# Mutating a nanobody against gamma-glutamylcyclotransferase

Target, gamma-glutamylcyclotransferase from Bacteroidota: MNLFVYGTLRNTYDNPMAQLLRQNARLIGHGYIPGRLFDLGWYPGATYEPDSQYRVWGDVFELSDESILKQLDDYEGIDNHPDDEYVRRDVPVQMEQEQVRCQMYVFLKADGQQILIESGNYLSK

Starting nanobody, numbered sequentially: EVQLVESGGGLVQPGGSLRLSCAASGFTVRYRPMAWYRQAPGKGRELVAGIPPSSYTHYADSVKGRFTISRDNAKNTLYLQMNSLRPEDTAVYYCAALIDEYNVLNEENYYWGQGTLVTVSS

Predicted structure:
């Protein structure tokens, strides 16, 4: 199972959950999805929009054990509640030579008040 | 009705510790970005720490390693643990919540508490 991360879980971050991810997963490359990346101030949110001309860039991790997904869901605040900021979805991620199916935390609350990161890359916003 | 009630401020010597609390009502802290801001005399209000519904915490550089933001969802309460306090931490500390949107940079749309005074002096 693969995970696509575009924000504070990317390989360059030192927070405890990013470290836990790296201890339980292998970075297999980088890729993008069609969608919009928003700066929410302290953290990002990205949509998945198959017809978008914008792209969201991120890291692709191969998970050694699916049990880490429960910890990641708790970290991202997944509660299956209407007020959740994110939902975890299966999306096709474009890597250099192939598409790879990944889990992605998709931002649910885009309503026109958020700042678009036009580059789609949180590391170079 | 949204209410934020801060407590835990007071006078403390340099190097000391305080824990601020913010009791929230009218919304559920679990699902909303929340923050601590502070305002020193003659200065603008500045962000101290933020916690989104995710557990990714954010800190101003001046407080990193000394302050810890957290929440207790069962008590609907936000906390700021302040360690190794310095005279420059003297300020009124405000609890803030973003309830009607999700861009934490829109500070004009925050709900604010009344503030709790923290004084750090010998």
């Amino acid at each position: 199972m693969n995970l696509f991360v575009y924000g504070t879980l990317r390989n360059t971050y030192d927070n405890p959950m990013a470290q836990l991810l790296r201890q339980n997963a292998r970075l297999i490359g980088h890729g993008y999805i069609p969608g919009r990346l928003f700066d929410l101030g302290w953290y990002p949110g990205a949509t998945y929009e198959p017809d978008s001309q914008y792209r969201v860039w991120g890291d692709v991790f191969e998970l050694s054990d699916e049990s880490i997904l429960k910890q990641l869901d708790d970290y991202e605040g997944i509660d299956n509640h209407p007020d959740d900021e994110y939902v975890r979805r299966d999306v096709p991620v474009q890597m250099e030579q192939e598409q790879v199916r990944c889990q992605m935390y998709v931002f649910l609350k885009a309503d026109g008040q958020q700042i678009l990161i036009e580059s789609g890359n949180y590391l170079s916003k | 009705e949204v209410q934020l009630v801060e407590s835990g401020g007071g006078l403390v010597q340099p190097g000391g510790s305080l824990r601020l609390s913010c009791a929230a009502s009218g919304f559920t802290v679990r699902y909303r970005p929340m923050a601590w801001y502070r305002q020193a005399p003659g200065k603008g209000r500045e962000l101290v720490a933020g916690i989104p519904p995710s557990s990714y915490t954010h800190y101003a550089d001046s407080v990193k390693g000394r302050f810890t933001i957290s929440r207790d969802n069962a008590k609907n309460t936000l906390y700021l643990q302040m360690n190794s306090l310095r005279p420059e931490d003297t300020a009124v500390y405000y609890c803030a919540a973003l309830i009607d949107e999700y861009n934490v940079l829109n500070e004009e749309n925050y709900y604010w508490g009344q503030g709790t005074l923290v004084t750090v002096s010998s």

All structures and binding effects here are computed rather than measured, and may be mistaken.

## Ala35 to Phe, Val104 to Trp

Binder Ala35 rests against target Trp42, while binder Val104 touches target Gly41 and Trp42 and hydrogen-bonds to Leu40, backbone to backbone. What happens when they become Phe and Trp?

The pair is expected to hurt badly, and the mutant cannot be placed reliably on the target. The larger rings may not fit around Trp42.

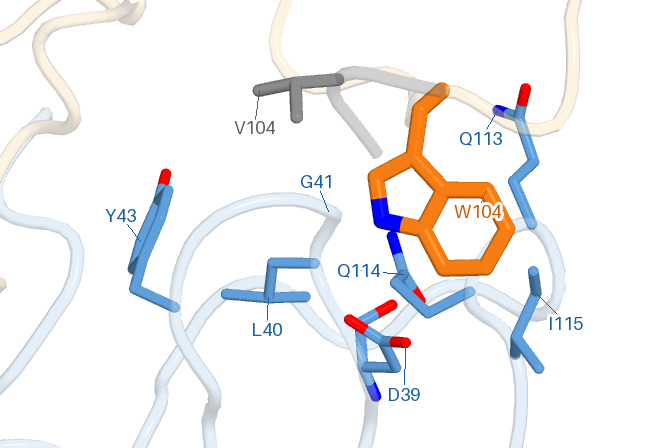
Val104 to Trp, laid onto the starting pose near target Leu40 and Gly41, with the old side chain gray, the new orange and target residues blue. The close-ups each come from a single predicted structure, whose polar contacts are dashed; the text follows the consensus of the predictions, so the two can differ.

## His58 to Tyr, Glu101 to Asp, Val104 to Thr

Binder His58 and Val104 both contact target Trp42, and binder Glu101 grazes target Gln113. How do Tyr58, Asp101 and Thr104 fare?

The modelled interface improves, making this mutant the incumbent, the design to build on. Tyr58 stays against Trp42, and Asp101 has no stable contact. Thr104 keeps the backbone bond and adds hydrogen bonds to target Leu40 and Trp42. Its hydroxyl may contribute, though no single mutation can be credited.

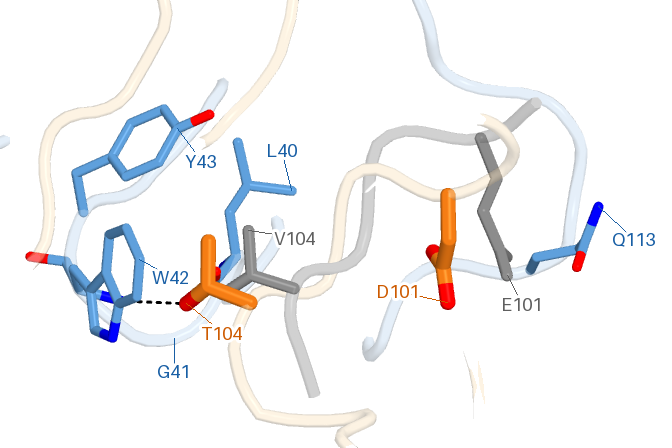
Val104 to Thr and Glu101 to Asp, with target Leu40, Trp42 and Gln113.

## Tyr31 to Arg, Thr104 to Val

In CDR1, Tyr31 hydrogen-bonds to target Asp79 and lies against His81 and Asp83. What if it becomes Arg while binder Thr104, bonded to target Leu40 and Trp42, reverts to Val?

This is predicted to diminish binding sharply. Arg31 forms salt bridges with target Asp79 and Asp84, but the extra threonine bonds vanish, as does binder Arg30's bond to target Gly77. The new charge pairs apparently cannot cover the losses.

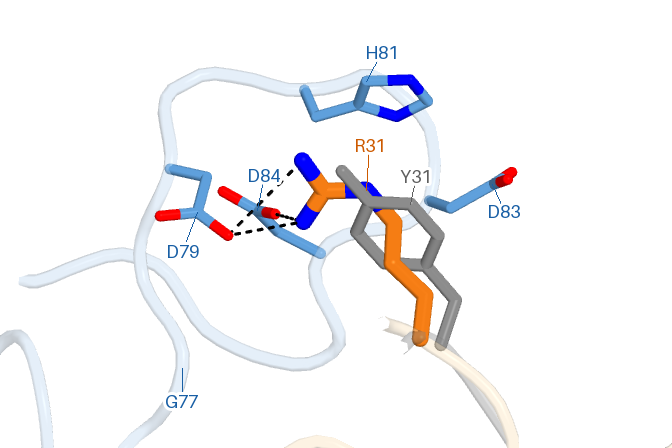
Tyr31 to Arg, with target Asp79, His81, Asp83 and Asp84.

## Tyr56 to Gly, Thr104 to Asn

CDR2's Tyr56 contacts target Thr8 and Asn15, and CDR3's Thr104 bonds to target Leu40 and Trp42. What do Gly56 and Asn104 bring?

The modelled interface deteriorates severely, leaving no dependable pose. Glycine removes a ring and may loosen the loop, while asparagine may not reproduce threonine's bonding geometry.

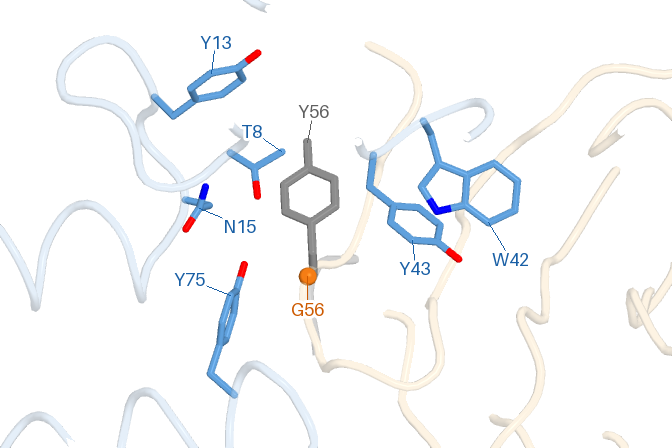
Tyr56 to Gly, with target Thr8, Asn15 and Tyr43.

## Arg30 to Lys, Tyr31 to Arg, Thr104 to Val

Binder Arg30 bonds to target Gly77 and Asp79, Tyr31 to target Asp79, and Thr104 to target Leu40 and Trp42. How do Lys30, Arg31 and Val104 compare?

Together they are expected to hurt. Lys30 and Arg31 both form salt bridges with Asp79, but the Gly77 bond and all hydrogen bonds at position 104 disappear, plausibly costing more. The contacts do not explain why including Lys30 softens the earlier Arg31 and Val104 penalty.

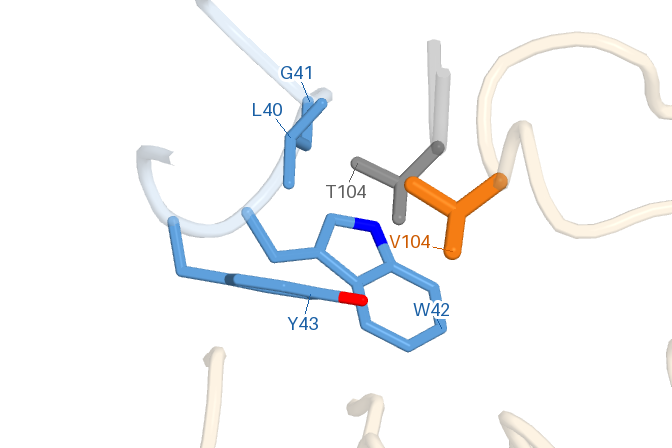
Thr104 to Val, with target Leu40, Gly41 and Trp42.

## Tyr31 to Arg, Asn103 to Leu

Binder Tyr31 meets target Asp79, His81 and Asp83, whereas binder Asn103 only brushes target Leu40, Gly41 and Ile115. With Thr104 retained, what follows from Arg31 and Leu103?

Predicted binding diminishes greatly, and no trustworthy pose emerges. Every Arg31 mutant has fallen behind, suggesting that tyrosine suits this patch better, although Arg31 is never tested alone.

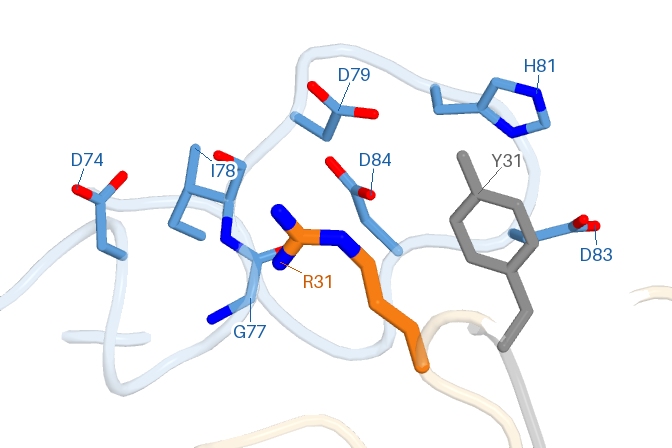
Tyr31 to Arg, with target Gly77, Asp79, His81 and Asp83.

## Ile51 to Leu, Thr104 to Pro

Binder Ile51 scarcely reaches target Trp42, while binder Thr104 hydrogen-bonds to both Trp42 and Leu40. What is the effect of Leu51 and Pro104?

The pair is predicted to boost binding and joins the incumbent. Leu51 remains peripheral. Pro104, lacking both a hydroxyl and a backbone NH, gives up the hydrogen bonds and sits against Leu40. Elsewhere, binder Pro52 gains contact with Trp42, and binder Ser55 adds a bond to target Tyr75. Proline may stiffen CDR3 in a useful shape, or Leu51 may adjust CDR2.

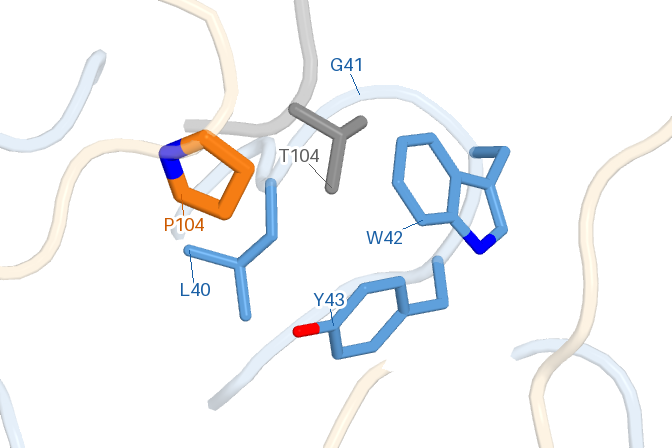
Thr104 to Pro, with target Leu40, Gly41 and Trp42.

## Tyr31 to Gly, Ser55 to Gly, Tyr56 to Arg

Binder Tyr56 now lies among target Tyr43, Tyr75 and Tyr86 and bonds to Glu76 and Trp42. Binder Ser55 bonds to target Tyr75, and Tyr31 to target Asp79. How do Gly31, Gly55 and Arg56 perform?

They are expected to hurt substantially. Arg56 forms a salt bridge with Glu76 and still contacts the tyrosines, but Gly31 hardly reaches the target and Gly55 keeps only its backbone bond. Lost packing and floppier loops are likely costs.

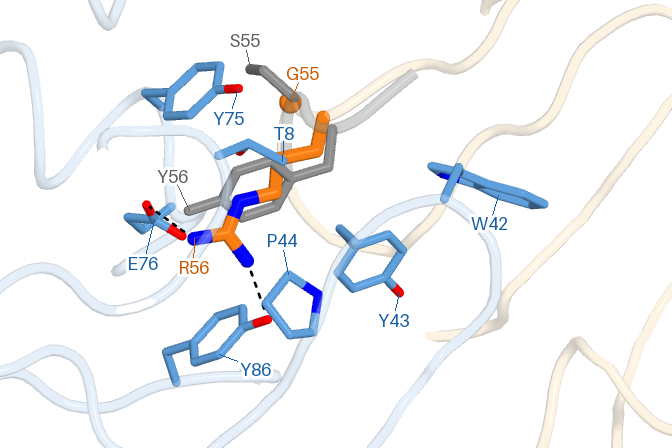
Tyr56 to Arg and Ser55 to Gly, with target Tyr43, Tyr75, Glu76 and Tyr86.

## Pro52 to Ala, Leu105 to Asn

Binder Pro52 leans on target Trp42 and Tyr43, and binder Leu105 on target Asp39, Gly41 and Ile115. What happens with Ala52 and Asn105?

The modelled interface deteriorates markedly. Ala52 retains only Tyr43 and Asn105 only Ile115, while binder Tyr56 loses its bonds to target Trp42 and Glu76. Reduced nonpolar contact and a shifted CDR2 could both contribute.

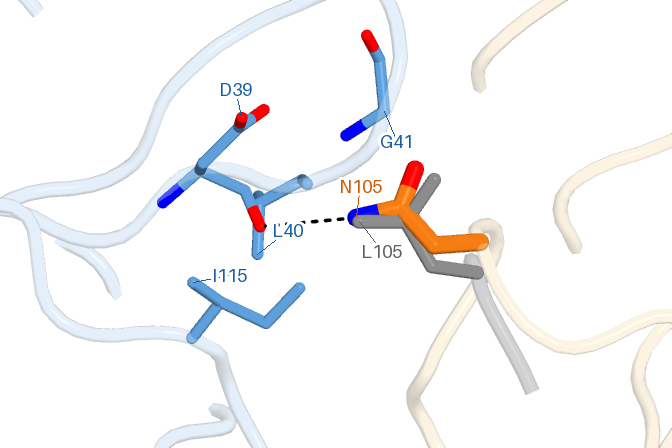
Leu105 to Asn, with target Asp39, Gly41 and Ile115.

## Pro104 to Ala, Leu105 to Ala

Binder Pro104 touches target Leu40, and its neighbour Leu105 covers target Asp39, Gly41 and Ile115. What if both become alanine?

The change is predicted to diminish binding. Ala104 recovers the backbone bond to Leu40 and touches target Trp42, but Ala105 makes only glancing contact. The restored bond seems insufficient to replace proline's rigidity, leucine's bulk, or both.

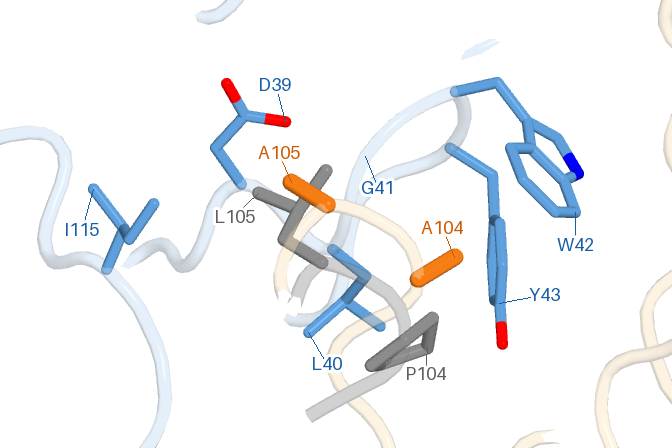
Leu105 to Ala and Pro104 to Ala, with target Leu40, Gly41, Trp42 and Ile115.

## Tyr56 to Glu, Tyr58 to Lys, Asn103 to Met

Binder Tyr56 sits among the target's tyrosines beside Glu76, Tyr58 rests on target Trp42, and Asn103 now bonds to target Gln113. How do Glu56, Lys58 and Met103 fare?

The trio is expected to hurt severely, and the mutant's placement is uncertain. Glu56 could be repelled by Glu76, and removing both rings probably sacrifices aromatic packing.

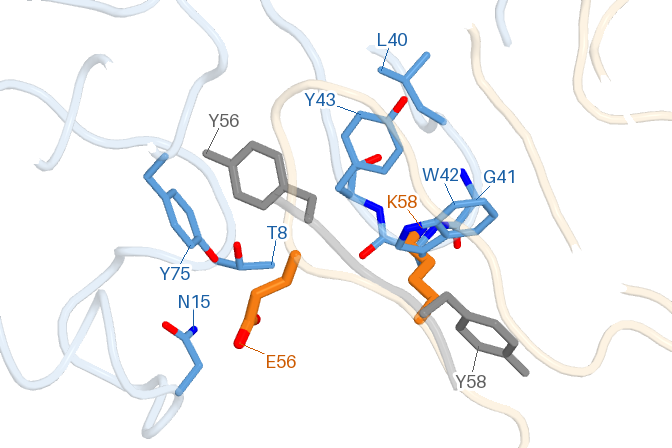
Tyr56 to Glu and Tyr58 to Lys, laid onto the incumbent's pose near target Trp42, Tyr43 and Tyr75.

## Tyr56 to Asn, Tyr102 to Glu

Binder Tyr102 contacts target Glu85, Phe107 and Lys109, hydrogen-bonding to Glu85 and, through its backbone, to Asp111 and Gln114. What if it becomes Glu while binder Tyr56, in the target's tyrosine cluster, becomes Asn?

Predicted binding diminishes steeply, with no reliable pose to inspect. Asn56 may be too small for the cluster, and Glu102 would bring negative charge near Glu85.

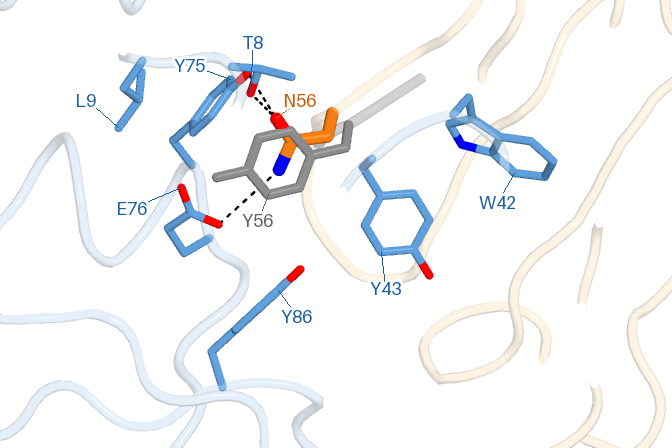
Tyr56 to Asn, with target Tyr43, Tyr75, Glu76 and Tyr86.

## Ser55 to Asn, Thr57 to Leu

Binder Ser55 bonds to the backbone of target Tyr75, while binder Thr57 just skims target Trp42. What do Asn55 and Leu57 do?

They are expected to help, and both pass into the incumbent. Asn55 keeps the backbone bond with Tyr75 and adds a bond to the backbone of Asp74 in the same target helix. Binder Ser54 gains contact with target Tyr86, while Leu57 stays marginal. Asparagine's longer reach is a plausible reason, though Leu57 could act indirectly.

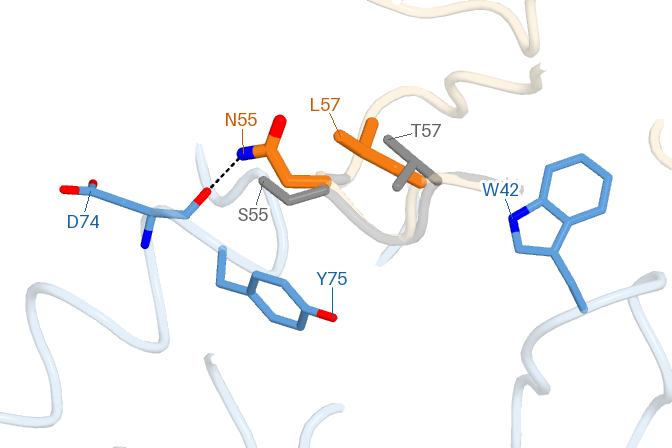
Ser55 to Asn and Thr57 to Leu, with target Trp42, Asp74 and Tyr75.

## Pro53 to Lys, Ser54 to Arg

Binder Pro53 touches target Glu85, and binder Ser54 hydrogen-bonds to it while contacting target Glu76 and Tyr86. How does this acidic surface receive Lys53 and Arg54?

The modelled interface deteriorates sharply. Lys53 forms salt bridges with target Asp79 and Asp84, and Arg54 with Glu76, yet both leave Glu85. Binder Arg30, Tyr31 and Tyr56 also lose hydrogen bonds, suggesting that the long side chains disturb the surrounding fit.

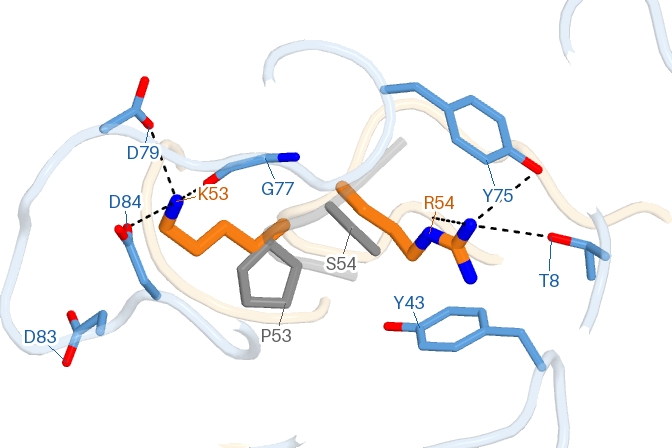
Ser54 to Arg and Pro53 to Lys, with target Tyr43, Tyr75, Asp79 and Asp84.

## Tyr31 to His, Tyr56 to Ile

Binder Tyr31 engages target Asp79, His81 and Asp83, and binder Tyr56 spans target Tyr43, Tyr75, Glu76 and Tyr86. What comes of His31 and Ile56?

This mutant is predicted to diminish binding. His31 preserves tyrosine's contacts, whereas Ile56 loses Glu76 and Tyr86. That points tentatively to position 56, where isoleucine lacks the ring's reach and its hydroxyl.

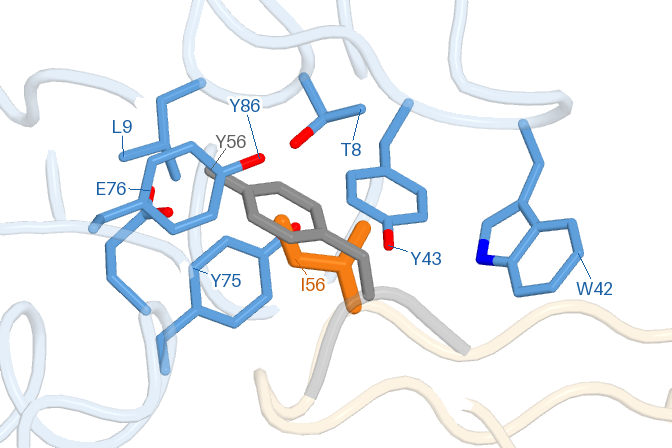
Tyr56 to Ile, with target Tyr43, Tyr75, Glu76 and Tyr86.

## Asn55 to Ser, Tyr102 to Thr

Binder Asn55 bonds to target Asp74 and Tyr75, and binder Tyr102 lies across target Glu85, Phe107 and Lys109. How do Ser55 and Thr102 compare?

They are expected to hurt greatly. Ser55 loses the Asp74 bond, Thr102 makes only faint contact, and binder Ser54 no longer bonds to Glu85. Since earlier incumbents carry Ser55, the missing ring at 102 seems the larger cost.

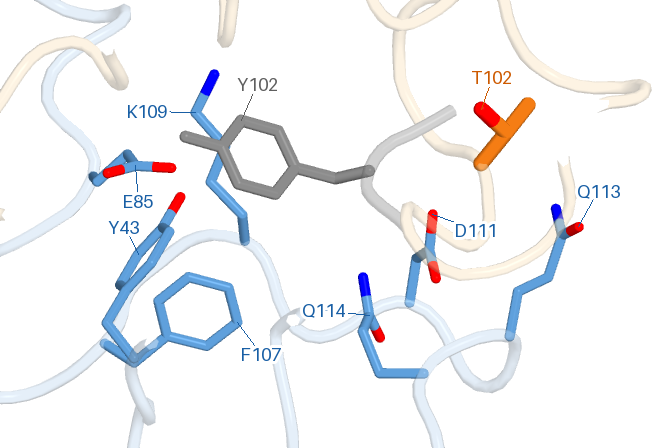
Tyr102 to Thr, with target Glu85, Phe107 and Lys109.

## What this target wants from a binder

The best design carries Ile51 to Leu, Ser55 to Asn, Thr57 to Leu, His58 to Tyr, Glu101 to Asp and Val104 to Pro. Together, these are predicted to boost binding greatly over the starting nanobody.

Its sequence: EVQLVESGGGLVQPGGSLRLSCAASGFTVRYRPMAWYRQAPGKGRELVAGLPPSNYLYYADSVKGRFTISRDNAKNTLYLQMNSLRPEDTAVYYCAALIDDYNPLNEENYYWGQGTLVTVSS

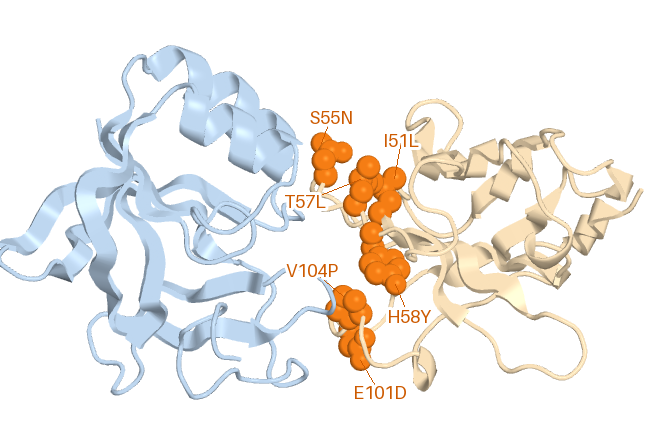
The final complex, with the target pale blue, the binder pale orange and side chains that differ from the start as orange spheres.

The predictions favor tyrosines in all three binder loops, each offering a ring for packing and a hydroxyl for an acidic partner. Tyr31 pairs with target Asp79 beside His81, Tyr56 with target Glu76 in the tyrosine cluster, and Tyr102 with target Glu85 beside Phe107.

In CDR2, they favor compact residues at 52 to 54, including a serine that bonds to target Glu85, followed by an asparagine at 55 that reaches the target helix and a ring at 58 against target Trp42. In CDR3, they favor nonpolar Pro104 and Leu105 against target Leu40 and Gly41. Binder Arg30 and Asn103 add hydrogen bonds to the target backbone at Gly77 and Gln113.

Because the mutations come in groups, these preferences are inferences. The predictions argue against shrinking the tyrosines or Leu105, putting glycine in the contact loops, and placing large rings at 35 and 104 together. They also discourage trading a close fit for positive charge: although the target surface is acidic, mutants that gain salt bridges this way are all predicted to bind less well.